# Nanobody mutations at the surface of a bacterial FHA domain protein

The nanobody covered a helix of its target, a bacterial FHA domain-containing protein, along with neighbouring strands and loops. This surface mixed hydrophobic side chains with acidic ones.

Target sequence: MAHRYKLGKGETCSLLVEEESISPEHAVFIDCGDYLRIEDISKNGTYLVRHSVRRRLTKHVIEPLRNDDVLFFGYMDQAFDVHEIFSQIKAMRLPVGSQRVRCGVHGIIHMENKRCPLCPP

Starting nanobody: QVQLQESGGGLVEAGGSLRLSCLGSGLPLNSGITGWFRQAPGKEREFVASISNRIKLKNYADSVKGRFTISRDNAKNTVYLQMSSLKPEDTAVYYCAGYRDDGYYVWGQGTQVTVSS

Predicted complex (target, then binder):
Amino acid sequence: MAHRYKLGKGETCSLLVEEESISPEHAVFIDCGDYLRIEDISKNGTYLVRHSVRRRLTKHVIEPLRNDDVLFFGYMDQAFDVHEIFSQIKAMRLPVGSQRVRCGVHGIIHMENKRCPLCPP
Amino acid sequence: QVQLQESGGGLVEAGGSLRLSCLGSGLPLNSGITGWFRQAPGKEREFVASISNRIKLKNYADSVKGRFTISRDNAKNTVYLQMSSLKPEDTAVYYCAGYRDDGYYVWGQGTQVTVSS
Repeated sequence: MAHRYKLGKGETCSLLVEEESISPEHAVFIDCGDYLRIEDISKNGTYLVRHSVRRRLTKHVIEPLRNDDVLFFGYMDQAFDVHEIFSQIKAMRLPVGSQRVRCGVHGIIHMENKRCPLCPP
Repeated sequence: QVQLQESGGGLVEAGGSLRLSCLGSGLPLNSGITGWFRQAPGKEREFVASISNRIKLKNYADSVKGRFTISRDNAKNTVYLQMSSLKPEDTAVYYCAGYRDDGYYVWGQGTQVTVSS
């Protein structure tokens, strides 16, 4: 089941952007596993930059995103790299089972149920 | 050596407030996300809130929206969770976590929050 995440400044949004030009419900992201799809539902628009080409997304049309795409919402001049948005969505996941984690001491990646190989037993 | 250290937990009456702090130290975190998770006795760990270290983006679990506020103070290398209108069901150990673009977490040791009657 694909999970949907609303971006906006309103109470119903899980991806909160508290800026004046942002709609209360501005865009919907659909987590497709290894990529995102997006639906613009905003008043002031969502803008996609891909391969240095900028265009406004068609409102209410679901489109696939590439992880190296860049988005602008409304009149914001902050670029939102899609991979950072995707990381924010992934960070909401509950850690279950044998997850890969980063050692707080050494920064090395290891399974959650195993000790860091650089930590003493 | 601990990379993330939580503080500010304690005992508070229902309806009260607490501010949790997550101090980063040791290995530098690149761009990424800092988040809060919690685990009540006998339950699975659950997401509470997160904030991007670089862009203006926050997430909250539905159960805490409107009551909790996550914020960041870059000068202090600290992320805060301001908890208001606390309920007994908010009782849990609260964990700070760092999440990088590669999908891996770094966890703090946790701080106990207990909300009474």

All structures and binding changes were computed, not measured. Numbering is sequential along each chain, not by an antibody scheme. Each round was compared with the working design, the best so far, which stayed in place unless noted.

## Round 1: L57P

Binder L57, in CDR2, rested against target L15, I85 and Q88. Predicted engagement of the target by the L57P variant waned sharply. No reliable pose emerged. Proline probably sacrificed leucine's hydrophobic fit and strained the backbone.

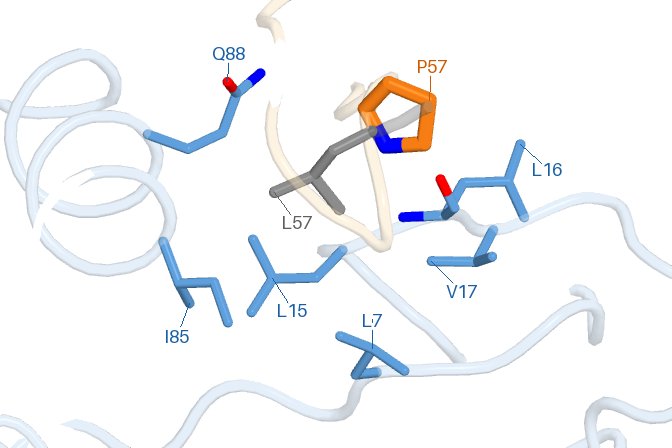
L57P laid onto the earlier pose, with the old side chain gray, the new one orange, and target residues including L15, I85 and Q88 blue. Each close-up shows one of several predicted models, with close polar atoms joined by dashes; only those that persist from model to model count as bonds in the text.

## Round 2: I55G

Binder I55, in CDR2, lay against target Q78, F80 and E84. Introducing I55G decreased the predicted affinity. Glycine made no lasting contact, suggesting that this patch needed a side chain to cover it.

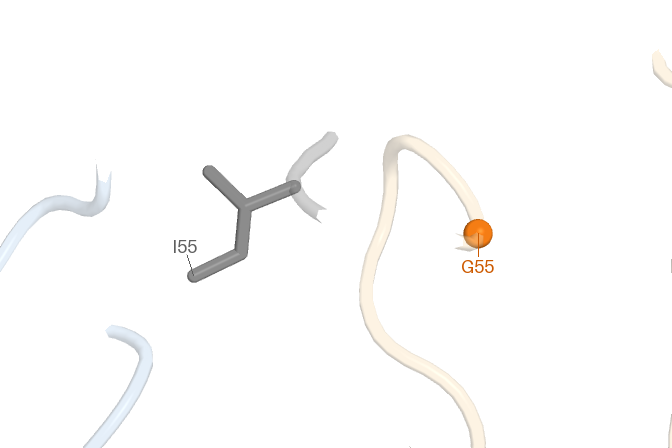
I55G, with the old binder laid onto the new pose and no target residue close enough to draw.

## Round 3: R54Y

Binder R54, in CDR2, formed salt bridges with target D81 and E84. The computed verdict on R54Y was strongly destabilizing for binding. Tyrosine only leaned on E84, and the binder lost distant contacts with target R100, R102 and V105. The bulky ring may have shifted the whole nanobody.

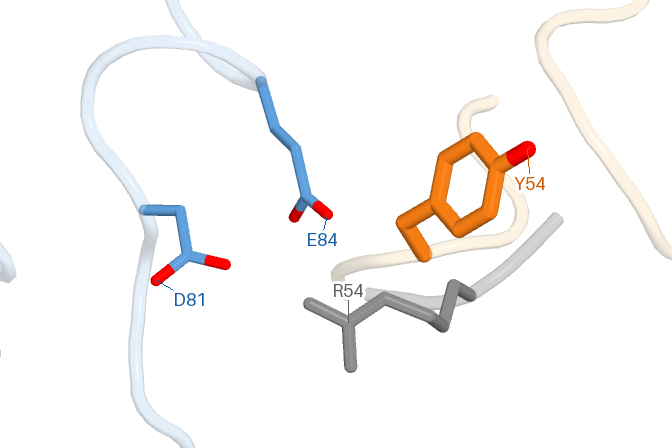
R54Y beside target D81 and E84.

## Round 4: N59F

Binder N59, in CDR2, touched target Q88 and M92 and hydrogen-bonded to the Q88 backbone. The N59F variant's engagement was predicted to intensify, and it became the working design. Phenylalanine gave up the hydrogen bond but kept the packing and also reached target Y5, S14, L15 and I89. It apparently filled a largely hydrophobic pocket that asparagine could not.

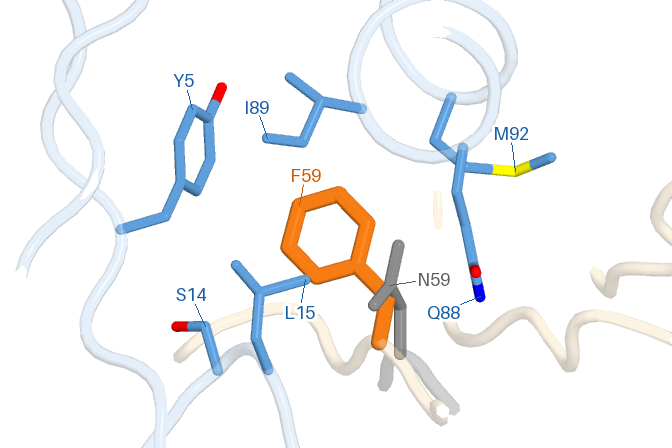
N59F among target Y5, S14, L15, Q88, I89 and M92.

## Round 5: R54H

In the working design, binder R54 lay against target E84 and formed a salt bridge with it. Modelled engagement by the R54H variant persisted about unchanged. Histidine kept the packing and hydrogen-bonded to E84, while its backbone bonded to target Q78. A compact polar ring seemed an adequate substitute for the charge.

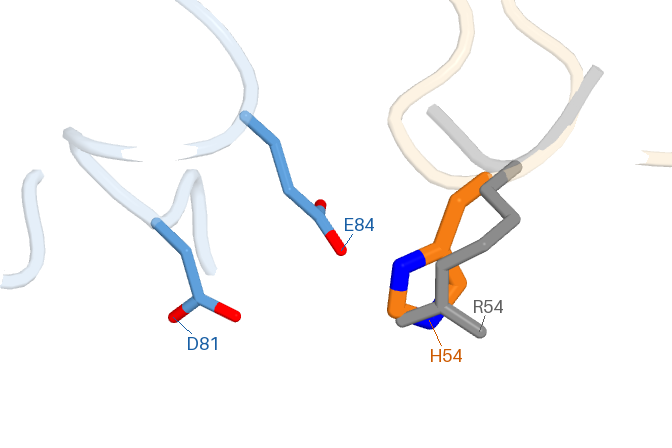
R54H beside target D81 and E84.

## Round 6: Y99W

Binder Y99, in CDR3, sat against target A91. Introducing Y99W increased the predicted affinity, and the mutation was carried forward. Tryptophan touched the same alanine, while binder Y104 and Y105 lost contacts. The contacts did not explain the gain, though the broader ring may have covered the helix better.

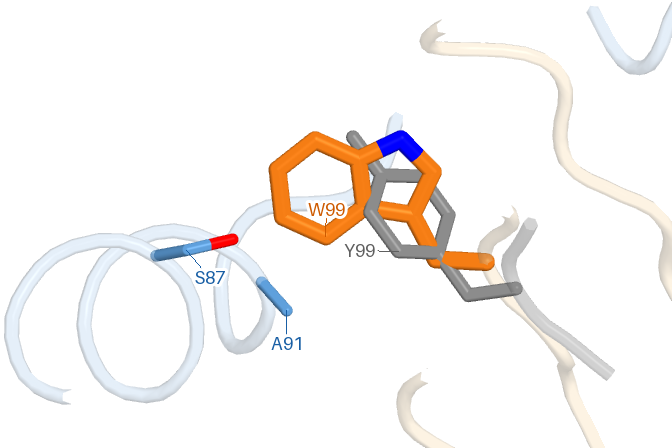
Y99W near target S87 and A91.

## Round 7: K56W

Binder K56, in CDR2, made a salt bridge with target E19 and a backbone hydrogen bond to target Q78. K56W was computed to destabilize binding greatly. Tryptophan merely grazed target L16 and Q78, and both original interactions disappeared. A large neutral ring was probably a poor partner for this acidic spot.

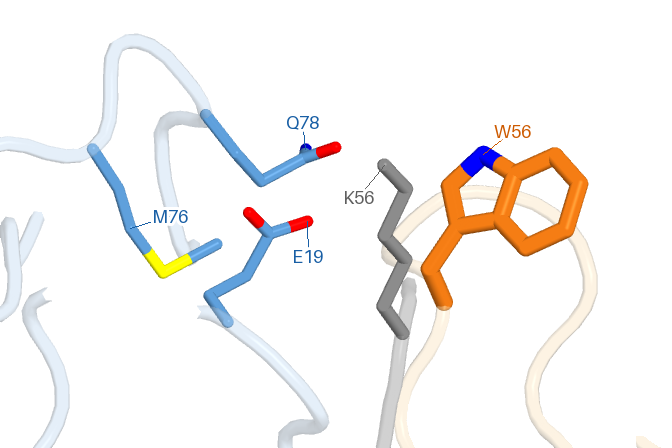
K56W with target E19, M76 and Q78.

## Round 8: L57P

L57P was tried again, now with binder L57 bonding through its backbone to target Q88 as well as touching target L15, I85 and Q88. The variant's engagement was predicted to fade steeply. Proline met target V17 and F80 instead. It cannot donate a backbone hydrogen bond and probably lacked the reach to hold the helix.

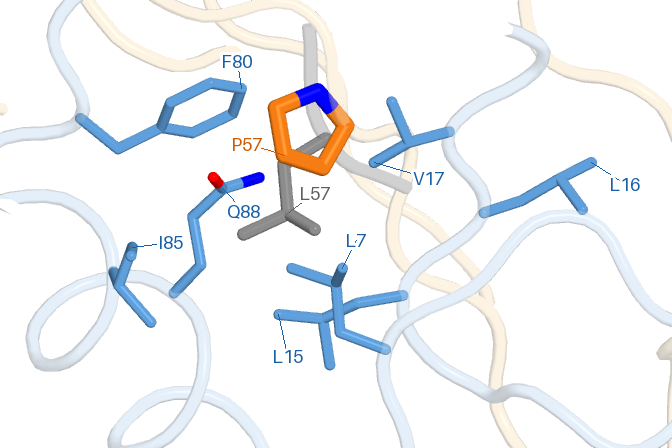
L57P with target residues including L15, V17, F80, I85 and Q88.

## Round 9: G103R

Binder G103, in CDR3, had no consistent contact with the target. Predicted engagement by the G103R variant stayed about level. Arginine found no steady partner either, so it presumably faced solvent, although binder D102 gained a salt bridge with target K90.

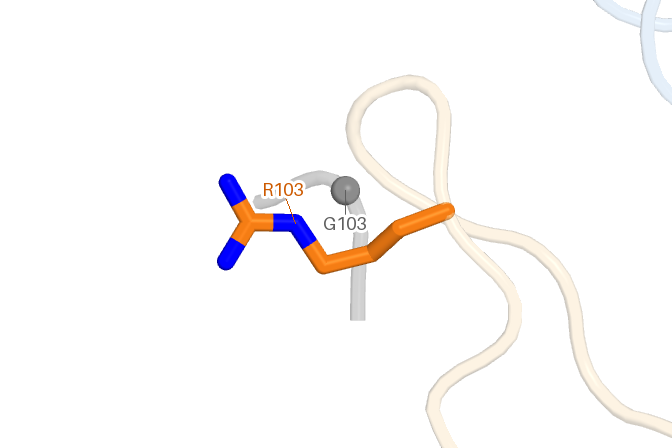
G103R, with no target residue close enough to draw.

## Round 10: Y105H

Binder Y105, in CDR3, held no stable target contact in the working design. Introducing Y105H left the predicted affinity essentially unchanged. Histidine settled against target V101 and E112, but losses elsewhere, including binder F37's contact with target M92, may have offset this.

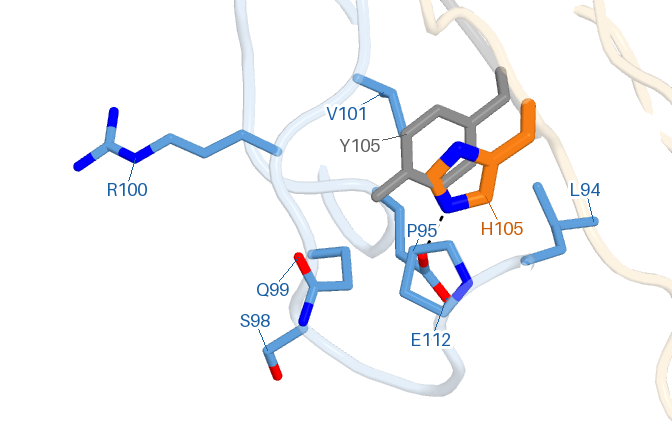
Y105H with target residues including L94, V101 and E112.

## Round 11: R100D

Binder R100, in CDR3, had no steady partner, though in the starting design it lay near the like-charged target R102. The computed verdict on R100D was stabilizing for binding, and it joined the working design. Aspartate only brushed target S87. Elsewhere, binder V2 and Y60 gained backbone hydrogen bonds to target G104 and S14 respectively, while others to target Q88 were lost. The benefit was probably indirect, perhaps through reduced charge repulsion.

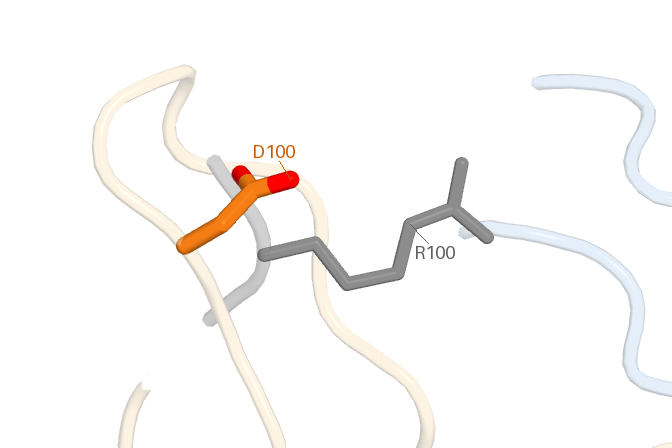
R100D, with no target residue near enough to show.

## Round 12: S50P

Binder S50, in CDR2, hydrogen-bonded to target Q88. Predicted engagement by the S50P variant fell sharply. The complex could not be modelled with confidence. Proline removed the hydroxyl and may have distorted a tightly fitted strand.

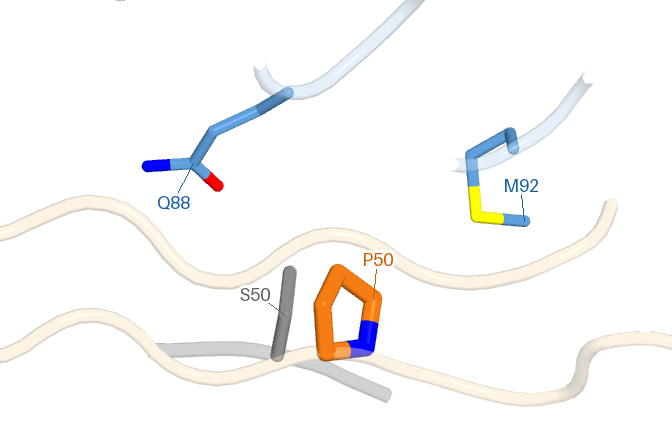
S50P near target Q88 and M92.

## Round 13: I33G

Binder I33, in CDR1, pressed against target S87 and Q88. Introducing I33G lowered the expected affinity. Glycine scarcely reached either residue, probably leaving a gap over the helix.

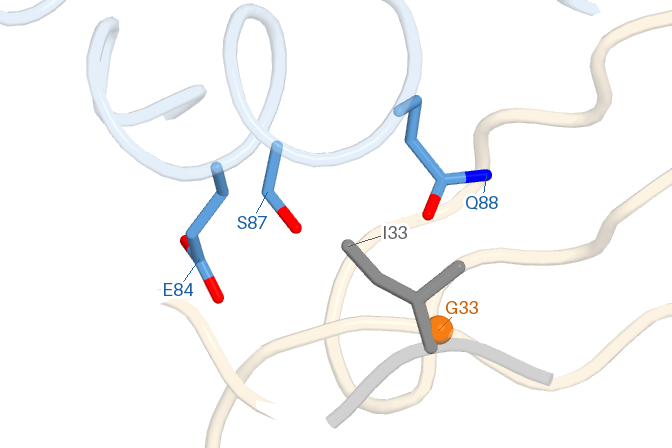
I33G with target E84, S87 and Q88.

## Round 14: L57K

Binder L57 still nestled among target L15, I85 and Q88. L57K was modelled as severely destabilizing for binding. With no dependable pose, the reason could only be inferred: burying a charge in this hydrophobic site would be costly.

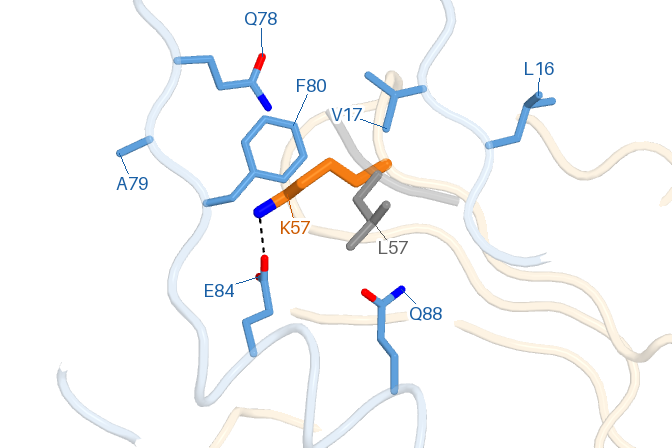
L57K with target residues including V17, F80, E84 and Q88.

## Round 15: S50T

S50T added a methyl group to binder S50, the hydrogen-bond partner of target Q88. The variant's engagement was predicted to fade greatly. Threonine kept that bond, but binder V2, Y60 and W99 lost theirs to target G104, S14 and S87 respectively. Even this small addition may have pushed the surfaces out of alignment.

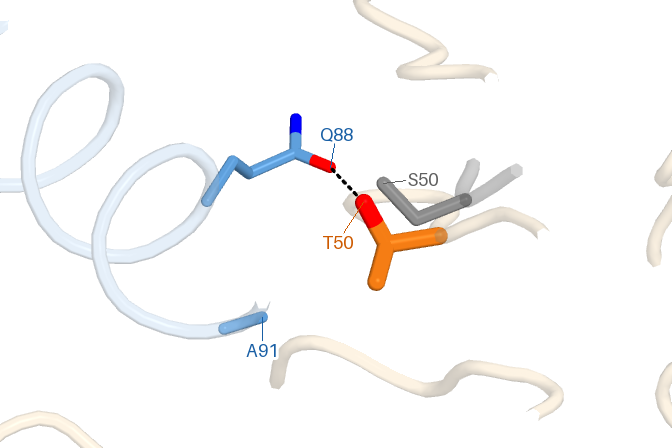
S50T near target Q88 and A91.

## Round 16: R54E

Binder R54 now formed salt bridges with target D81 and E84 and a backbone hydrogen bond to target Q78. Computed engagement by the R54E variant remained about the same. Glutamate kept only the backbone bond, while binder D102 gained a salt bridge with target R102. Either the exposed bridges contributed little, or the new one compensated.

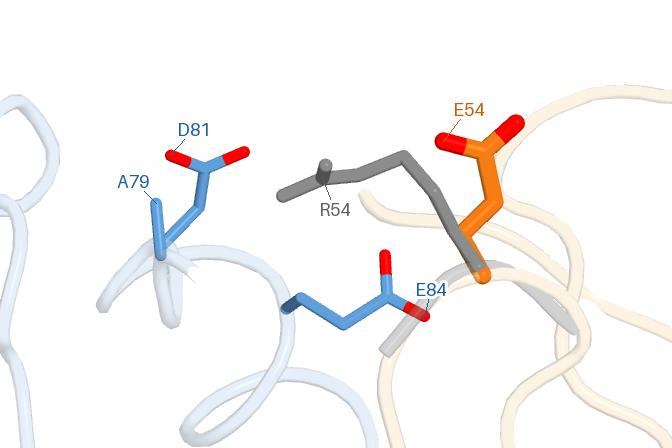
R54E beside target A79, D81 and E84.

## Round 17: I33W

I33W enlarged binder I33, which lay on target S87 and Q88. Introducing it greatly decreased the predicted affinity. Tryptophan touched target E84 and Q88 and hydrogen-bonded to S87 and the E84 backbone. However, binder I55 lost contact with target E84, and binder L57 with target I85. The ring probably wedged CDR2 away from the helix.

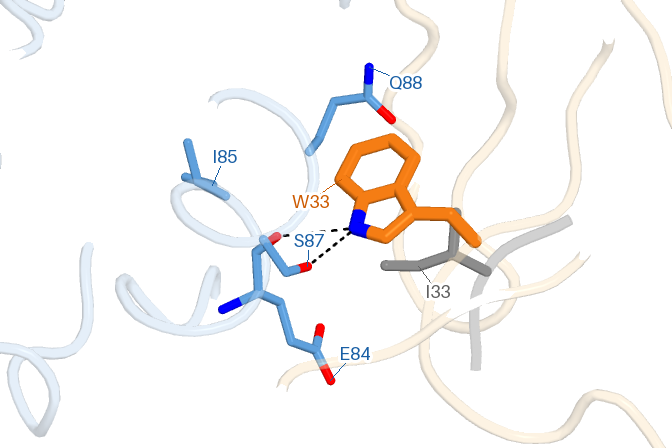
I33W with target E84, I85, S87 and Q88.

## N59F/Y99W/R100D

The best design carried N59F/Y99W/R100D. It was predicted to bind far better than the starting nanobody, with a confidently modelled interface.

Final sequence: QVQLQESGGGLVEAGGSLRLSCLGSGLPLNSGITGWFRQAPGKEREFVASISNRIKLKFYADSVKGRFTISRDNAKNTVYLQMSSLKPEDTAVYYCAGWDDDGYYVWGQGTQVTVSS

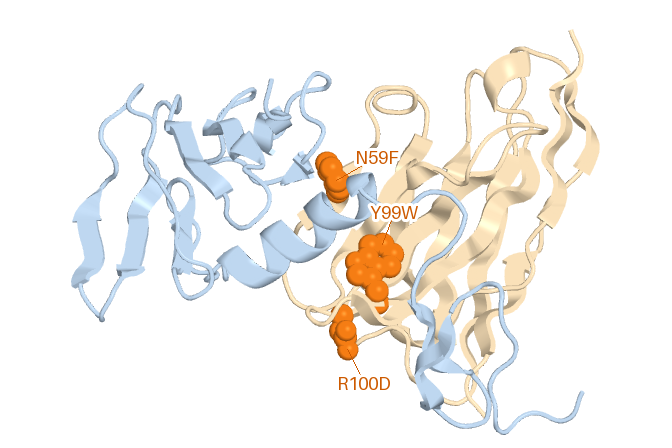
The whole N59F/Y99W/R100D complex, with the target pale blue, the binder pale orange and the mutated side chains as orange spheres.

## What the target wanted from a binder

The predictions favored a binder anchored by CDR2 between the target's helix and the strand around target L15. That meant leucine at binder position 57, an aromatic ring at 59, a hydrophobic side chain at 55, and lysine at 56 facing target E19. Near target Q88, size appeared critical: serine suited binder position 50, and the mid-sized isoleucine suited 33. In CDR3, the predictions preferred tryptophan at 99 and aspartate over arginine at 100.

Binder positions 103 and 105 tolerated the mutations tried, and 54 accepted histidine or glutamate but not tyrosine. The predictions argued against proline at 50 or 57, lysine at 57, glycine at 33 or 55, and extra bulk at 33, 50 or 56, even where the larger side chain kept or added hydrogen bonds.